# Replacements in an antibody Fv against a response regulator receiver

The target is a response regulator receiver from Desulfovibrionaceae: MSEKTTVLVVDDEERFASNMVTLLQEHDLAARAVHSGEEALDMLQREDFDVILLDVKMPGLSGIGTLEKLNRMGVDSKVIVLTGHASVDDAVTLLDLGAVDYLLKPSKTHKVLEMIRLAKEGRDLQKQAGK

The starting Fv is: VH: EVQLVQSGAEVKKPGESLKISCKGSGYSVAGVADGWVRQMPGKGLEWMGDITLSDSYITYSEKFKVQVTISADKSISTAYLQWSSLKASDTAMYYCARQDIYKNVGGINAFEYWGQGTLVTVSS VL: DIVMTQTPLSLSVTPGQPASISCRSSQSILNSSGKTPLHWYLQKPGQSPQLLIYKVSNRYSGVPDRFSGSGSGTDFTLKISRVEAEDVGVYYCSQLRKLLFTFGQGTKVEIK

A model of the two together, with the target as the first chain:
Amino acid sequence: MSEKTTVLVVDDEERFASNMVTLLQEHDLAARAVHSGEEALDMLQREDFDVILLDVKMPGLSGIGTLEKLNRMGVDSKVIVLTGHASVDDAVTLLDLGAVDYLLKPSKTHKVLEMIRLAKEGRDLQKQAGK
Amino acid sequence: EVQLVQSGAEVKKPGESLKISCKGSGYSVAGVADGWVRQMPGKGLEWMGDITLSDSYITYSEKFKVQVTISADKSISTAYLQWSSLKASDTAMYYCARQDIYKNVGGINAFEYWGQGTLVTVSS
Amino acid sequence: DIVMTQTPLSLSVTPGQPASISCRSSQSILNSSGKTPLHWYLQKPGQSPQLLIYKVSNRYSGVPDRFSGSGSGTDFTLKISRVEAEDVGVYYCSQLRKLLFTFGQGTKVEIK
């Protein structure tokens, strides 16, 4: 039996994050949510995830600060940025910091699922090359 | 090549304030974290804390978090270490060091670049 | 905090002979992505520390191949296959877990 792709949703908008987790779980993904950058750091110290959906604008530790801290920790999960129109410049910065792509909020379900699938494939290839 | 240049040696008396600096080459503020490391005379290295220049997010060693203030001016790629009231026991060499965090995949995750050190002497 | 314990604290080596330094962590430093942020630094007399080995076994740029790092779990080793005069100094292991750095006590390497 294949293990499910694991996804962490990081978004301070709790209803959006909860709806996303439900959507992803309906599509056979092991999804969980946290609602701040600080919570994401704590979770990722204890648990591994294949893909992170990371909101750009969050109170406290921003998406940029979160990704910087994950990089320092050596976390190699694939990061997909969630951004609104007002935060597109920050999304470009997150790509420079190693995020694999971004999605405008709101995005269609099939786009989200396709990006997660591609990110997981990329992580698998990276792990094989690093061995 | 990244270079970290620290402010010069300081001779101070107990009770005086002090702020020392560490300036990095270039002015990129994303993807760097600058740390401070103390070395007391004849002793080993002690990490005091660090700061991510882009957002000024500070992590302190528990030992030092009430003894010093770490800050930065990202517009000039400079980190600071500051005492409000020096003690004789603060006499030490202070190094700054930089972690480049742009390359999370295959990244080094270590202090890659080090400043020359700032000797702080506190005596009555 | 994670304590890093080095042995020996001092090592006197005849030039051309091997040297081995042990570093033990008080708990596992393996992160959730399966990476081990265990690093080695060298501080030569009168100089700033310099990065030598990162993530257990990767030699930093410009580091001679006589230096090698190994280990897993809580036990790590730095080896110098043939010690040279320029290798004199204090060697420190370090770890970064939960964004908190700690250094070992240092191992002083001398030529006898």

Numbering is sequential along each chain. Binder residues carry the label VH or VL, and unlabeled residues belong to the target.

The site centers on a target helix bearing E68, K69, N71, R72 and M73, and the following loop, G74 to D76. At the start, the VH loops cover the helix, joined by CDR-L3, while CDR-L1 meets the loop and the stretch from L44 to D48. Each variant is built on the incumbent, the best design so far, and compared with it. All structures here are modeled, so every binding effect is a prediction rather than a measurement.

## VL S33->D and VL F101->D

The prediction for VL S33->D with VL F101->D is that binding falls sharply. VL S33 lies against V75 and D76 and hydrogen bonds to the D76 backbone and side chain, while VL F101 has no consistent target contact. The variant cannot be placed reliably on the target. Repulsion between VL D33 and D76 is plausible, but the new charge at VL 101 could also disturb the Fv itself. Neither replacement is kept.

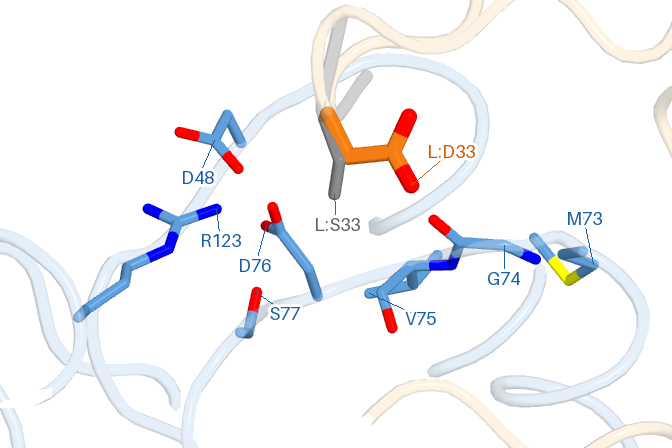
VL S33->D is overlaid on the earlier design's pose near target V75 and D76, with the old side chain gray, the new one orange and target residues blue. Dashes in these pictures mark polar contacts in a single prediction; the description keeps to bonds found in a majority of the models.

## VH D50->E

VH D50->E is expected to lower affinity for the target. VH D50, in CDR-H2, forms a salt bridge with R72, and the variant's binding geometry is uncertain. Glutamate keeps the charge but adds a methylene, which suggests that reach matters here as well as charge. Aspartate stays.

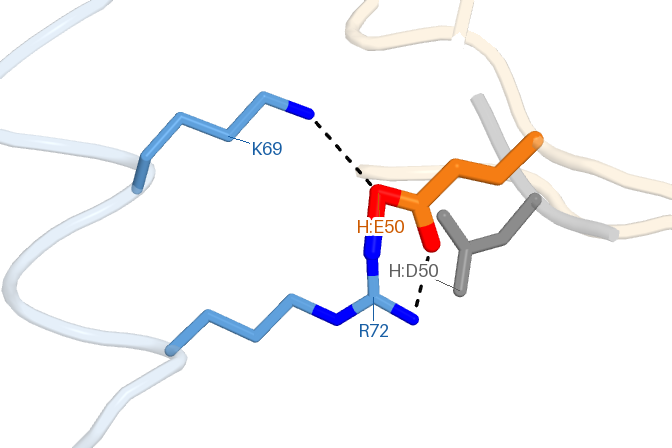
VH D50->E is shown with target K69 and R72.

## VH T52->F

If VH T52->F is made, the Fv is predicted to bind far better. In CDR-H2, threonine rests against E68 and hydrogen bonds to K69. Phenylalanine gives up that bond and spreads across E68, K69 and R72, and elsewhere VL K35 gains a salt bridge with D76. These charged helix residues have nonpolar stems, which probably offer a good surface for an aromatic ring. This variant becomes the incumbent.

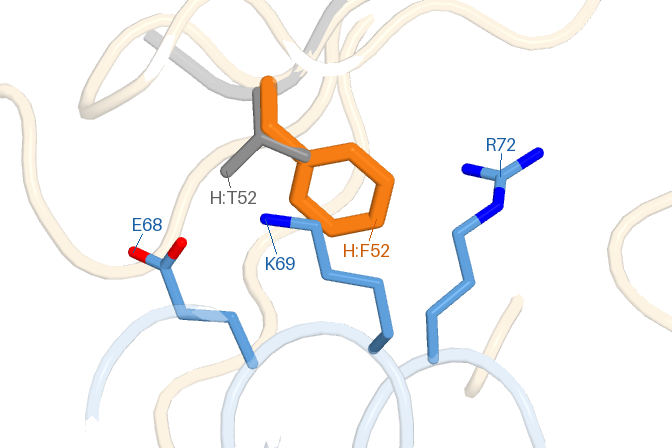
VH T52->F is shown with target E68, K69 and R72.

## VH Y57->D and VL K98->S

Against the incumbent, VH Y57->D with VL K98->S is predicted to give a much poorer binder. VH Y57, in CDR-H2, lies against L61 and K69. Aspartate trades this packing for a salt bridge to K69, while VH D55 loses its own bridge to that lysine and VH Q99 loses its hydrogen bond to R72. In CDR-L3, serine retains little of the contact with Q45, although VL L99 gains a backbone hydrogen bond to R72.

The new charge pair seems merely to displace an existing one, but the two replacements' effects cannot be separated. Both are dropped.

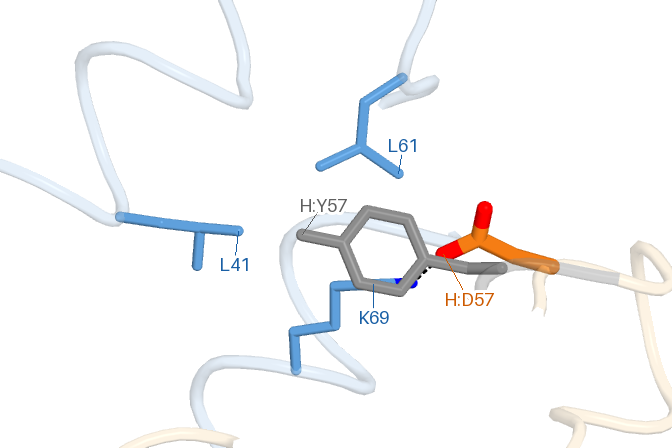
VH Y57->D is shown with target L41, L61 and K69.

## VH F111->K and VL S33->A

For VH F111->K with VL S33->A, computed binding is sharply down. VH F111, in CDR-H3, only grazes R72, and lysine puts a like charge beside that arginine. VL A33 still touches V75 but lacks serine's hydrogen bonds to D76. Bonds from VH N109 to the N71 backbone and from VL N31 to the G74 backbone also disappear. Repulsion and lost hydrogen bonding may both contribute, and the incumbent stands.

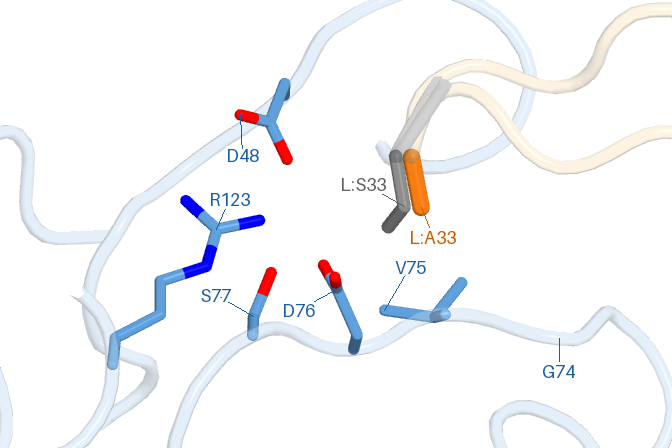
VL S33->A is shown with target G74, V75, D76 and S77.

## VH F52->D

VH F52->D is expected to lower affinity greatly. It removes the ring that covers E68, K69 and R72, and no dependable model of the complex results. Despite the two basic neighbors, a small acid appears to be a poor substitute for nonpolar contact, and it may also repel E68. Phenylalanine is retained.

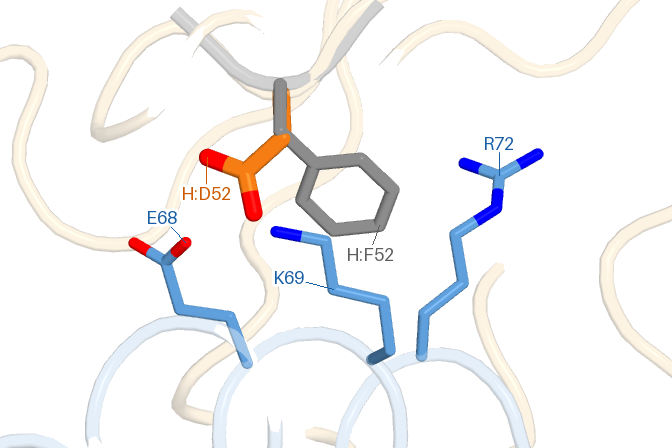
VH F52->D is overlaid on the earlier design's pose beside target E68, K69 and R72.

## VH A30->I and VH Y102->R

With VH A30->I and VH Y102->R, the Fv is predicted to bind better. In CDR-H1, alanine scarcely reaches E68 and T93, whereas the larger isoleucine settles against T93. In CDR-H3, tyrosine rests on D96 and L97, which arginine only brushes. Nearby, VH K103 gains a main-chain hydrogen bond with L97, VH I101 adds packing with N71, and VH D50 fits more closely against R72.

The benefit could come from the added bulk, from a resettled CDR-H3, or from both. The pair is carried forward in the new incumbent.

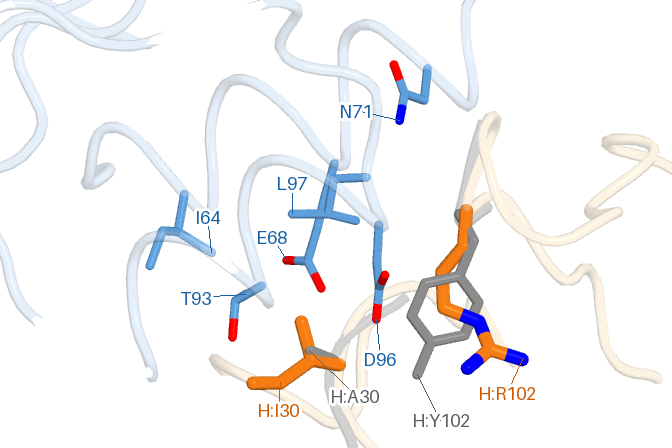
VH A30->I and VH Y102->R are shown with target E68, T93, D96 and L97.

## VH S54->V

Relative to the incumbent, VH S54->V is predicted to make a poorer binder. This CDR-H2 serine hydrogen bonds to E68, while valine has no hydroxyl and makes only marginal contact. Depriving the carboxylate of a polar partner is the likely cost, and serine stays.

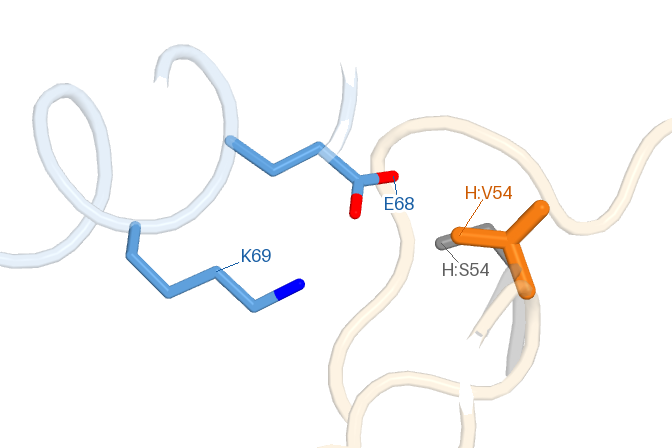
VH S54->V is shown with target E68 and K69.

## VL K98->Q

The prediction for VL K98->Q is that binding stays about level. Glutamine lies against Q45 as lysine does, suggesting that this contact does not depend on a positive charge. The incumbent keeps lysine.

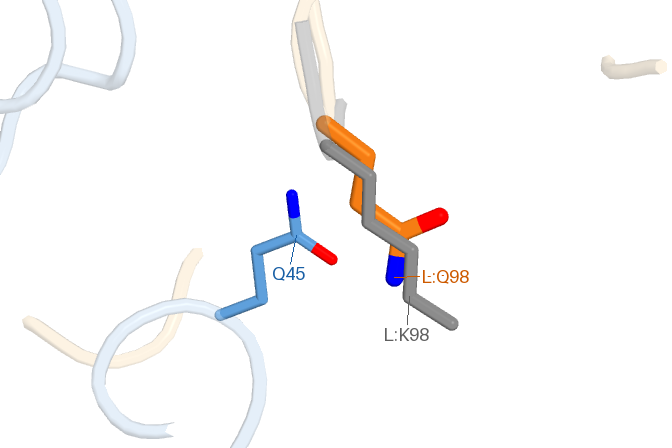
VL K98->Q is shown with target Q45.

## VH D50->W and VH K103->N

VH D50->W with VH K103->N is expected to reduce affinity severely. Tryptophan still contacts R72 but cannot form the salt bridge. VH K103, in CDR-H3, lies along N71, hydrogen bonds to the V75 backbone and pairs its main chain with D96 and L97; asparagine holds none of these contacts steadily. Neighboring VH N104 loses its bonds to the L95 and D96 backbones, and VH I101 loses its packing with N71. Either the missing charge pair or a loosened CDR-H3 could explain the drop. Neither replacement is kept.

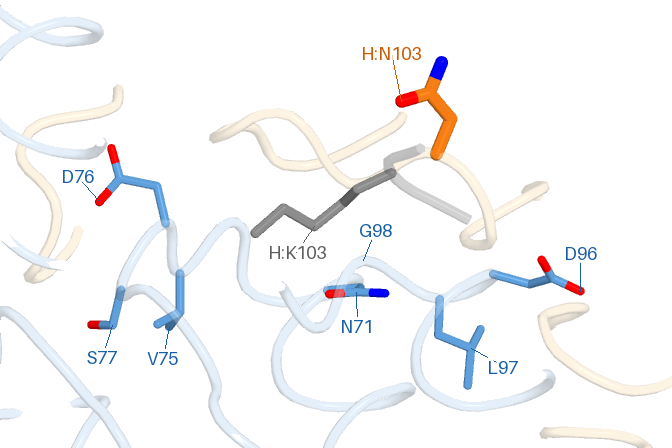
VH K103->N is shown with target N71, V75, D96 and L97.

## VH D50->P

If VH D50->P is made, the Fv is predicted to bind far worse. Proline touches R72, but the salt bridge is gone, as is the hydrogen bond from VH Q99. VL F101 gains contact with R72 as VL L96 loses it, and VH I101 no longer packs against N71. Packing alone apparently does not satisfy this arginine, although proline may also distort the binder's backbone. Aspartate remains.

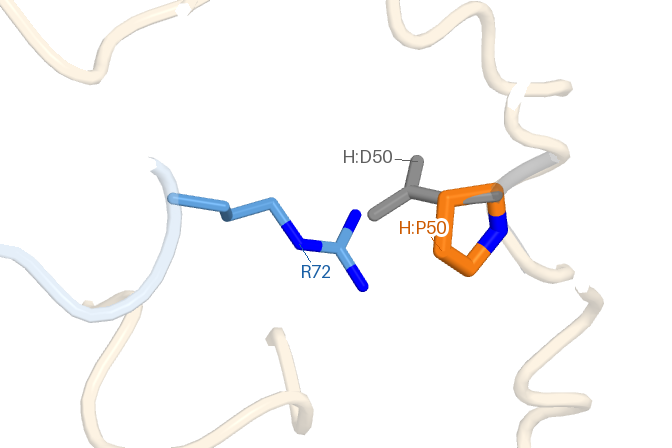
VH D50->P is shown with target R72.

## VH G31->R

Against the incumbent, VH G31->R is predicted to leave binding essentially unchanged. This CDR-H1 glycine hydrogen bonds to E68 through its backbone. Arginine instead forms a salt bridge with E68 and reaches L97, while VH A33 gains contact with R72 and VL L99 with K69. In exchange, packing is lost between VH I30 and T93 and between VH I101 and N71, along with the bond from VH K103 to L97. Gains and losses appear to cancel, and glycine stays.

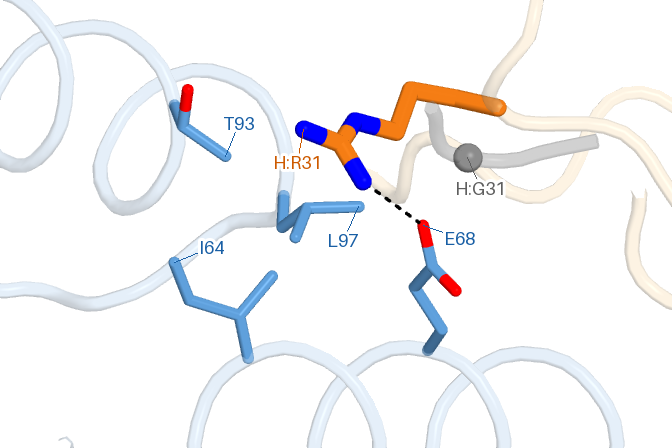
VH G31->R is shown with target E68, T93 and L97.

## VH F111->S

For VH F111->S, computed binding is roughly flat. Serine gives up the ring's glancing contact with R72, and VH D50 loses its packing on that arginine but keeps the salt bridge. The ring therefore seems to add little, hinting that the earlier loss with VH F111->K reflects the added charge or the accompanying VL S33->A. The incumbent is unchanged.

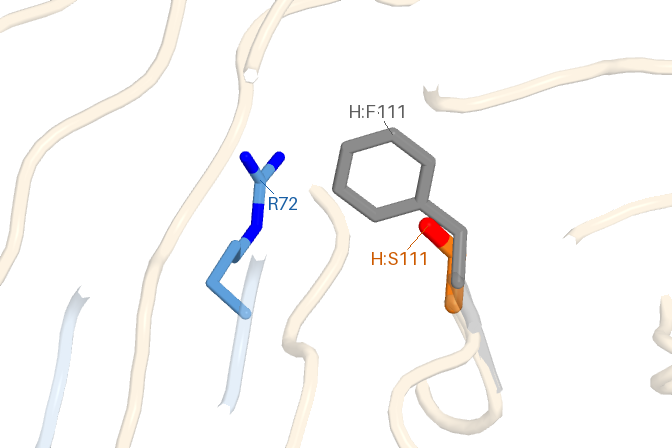
VH F111->S is shown with target R72.

## VL P37->L

VL P37->L is expected to raise affinity. This CDR-L1 proline makes no persistent target contact, whereas leucine reaches M73 and G74, where the helix turns into the loop. The added nonpolar contact probably outweighs the accompanying loss of packing between VH D50 and R72, whose salt bridge survives. This variant becomes the incumbent.

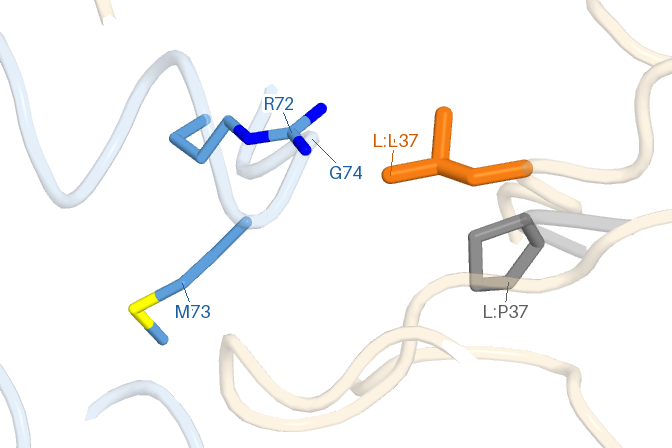
VL P37->L is shown with target R72, M73 and G74.

## VH F52->Y and VH Y57->R

With VH F52->Y and VH Y57->R, the Fv is predicted to bind far worse. VH Y52 still covers E68 and K69 but hydrogen bonds to R72 instead of packing against it. VH R57 keeps the contact with K69, reaches L61 and forms a salt bridge with E38. VH I30 gains contact with L97, while VH I101 loses its packing with N71. These contacts do not explain so large a drop, and neither replacement can be singled out. Both are dropped.

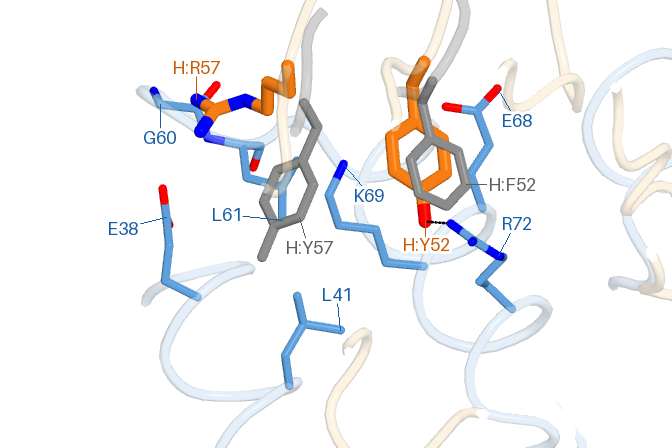
VH F52->Y and VH Y57->R are shown with target E38, L61, E68, K69 and R72.

## The final design

The best design carries VH A30->I, VH T52->F, VH Y102->R and VL P37->L. It is predicted to bind far better than the start, and its interface is modeled with confidence.

Its sequence is: VH: EVQLVQSGAEVKKPGESLKISCKGSGYSVIGVADGWVRQMPGKGLEWMGDIFLSDSYITYSEKFKVQVTISADKSISTAYLQWSSLKASDTAMYYCARQDIRKNVGGINAFEYWGQGTLVTVSS VL: DIVMTQTPLSLSVTPGQPASISCRSSQSILNSSGKTLLHWYLQKPGQSPQLLIYKVSNRYSGVPDRFSGSGSGTDFTLKISRVEAEDVGVYYCSQLRKLLFTFGQGTKVEIK

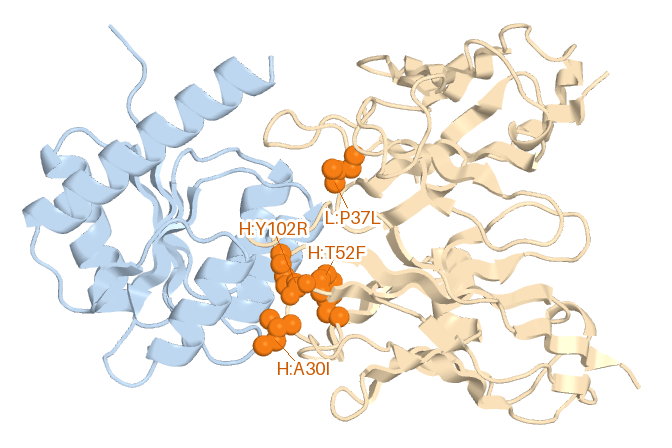
The whole final complex is shown with the target pale blue, the binder pale orange and side chains that differ from the start as orange spheres.

## What this target wants from a binder

The predictions favor a binder that gives the charged helix both polar partners and nonpolar cover. R72 is best served by the short acid VH D50, with VH Q99 and VH N109 hydrogen bonding alongside, and E68 by the hydroxyl of VH S54. Phenylalanine at VH 52 spans E68, K69 and R72, and leucine at VL 37 extends the packing to M73 and G74.

On the weaker evidence of paired replacements, the predictions also favor VH I30 together with VH R102, tyrosine at VH 57, lysine at VH 103 reaching the target backbone, and serine at VL 33 facing D76. There is latitude for arginine at VH 31, serine at VH 111 and glutamine at VL 98.

They disfavor lengthening or removing the acid at VH 50, an acid at VH 52 and a nonpolar side chain at VH 54, and probably like charges beside R72 or D76. An extra salt bridge is no assurance of better predicted binding, particularly when existing contacts are lost with it.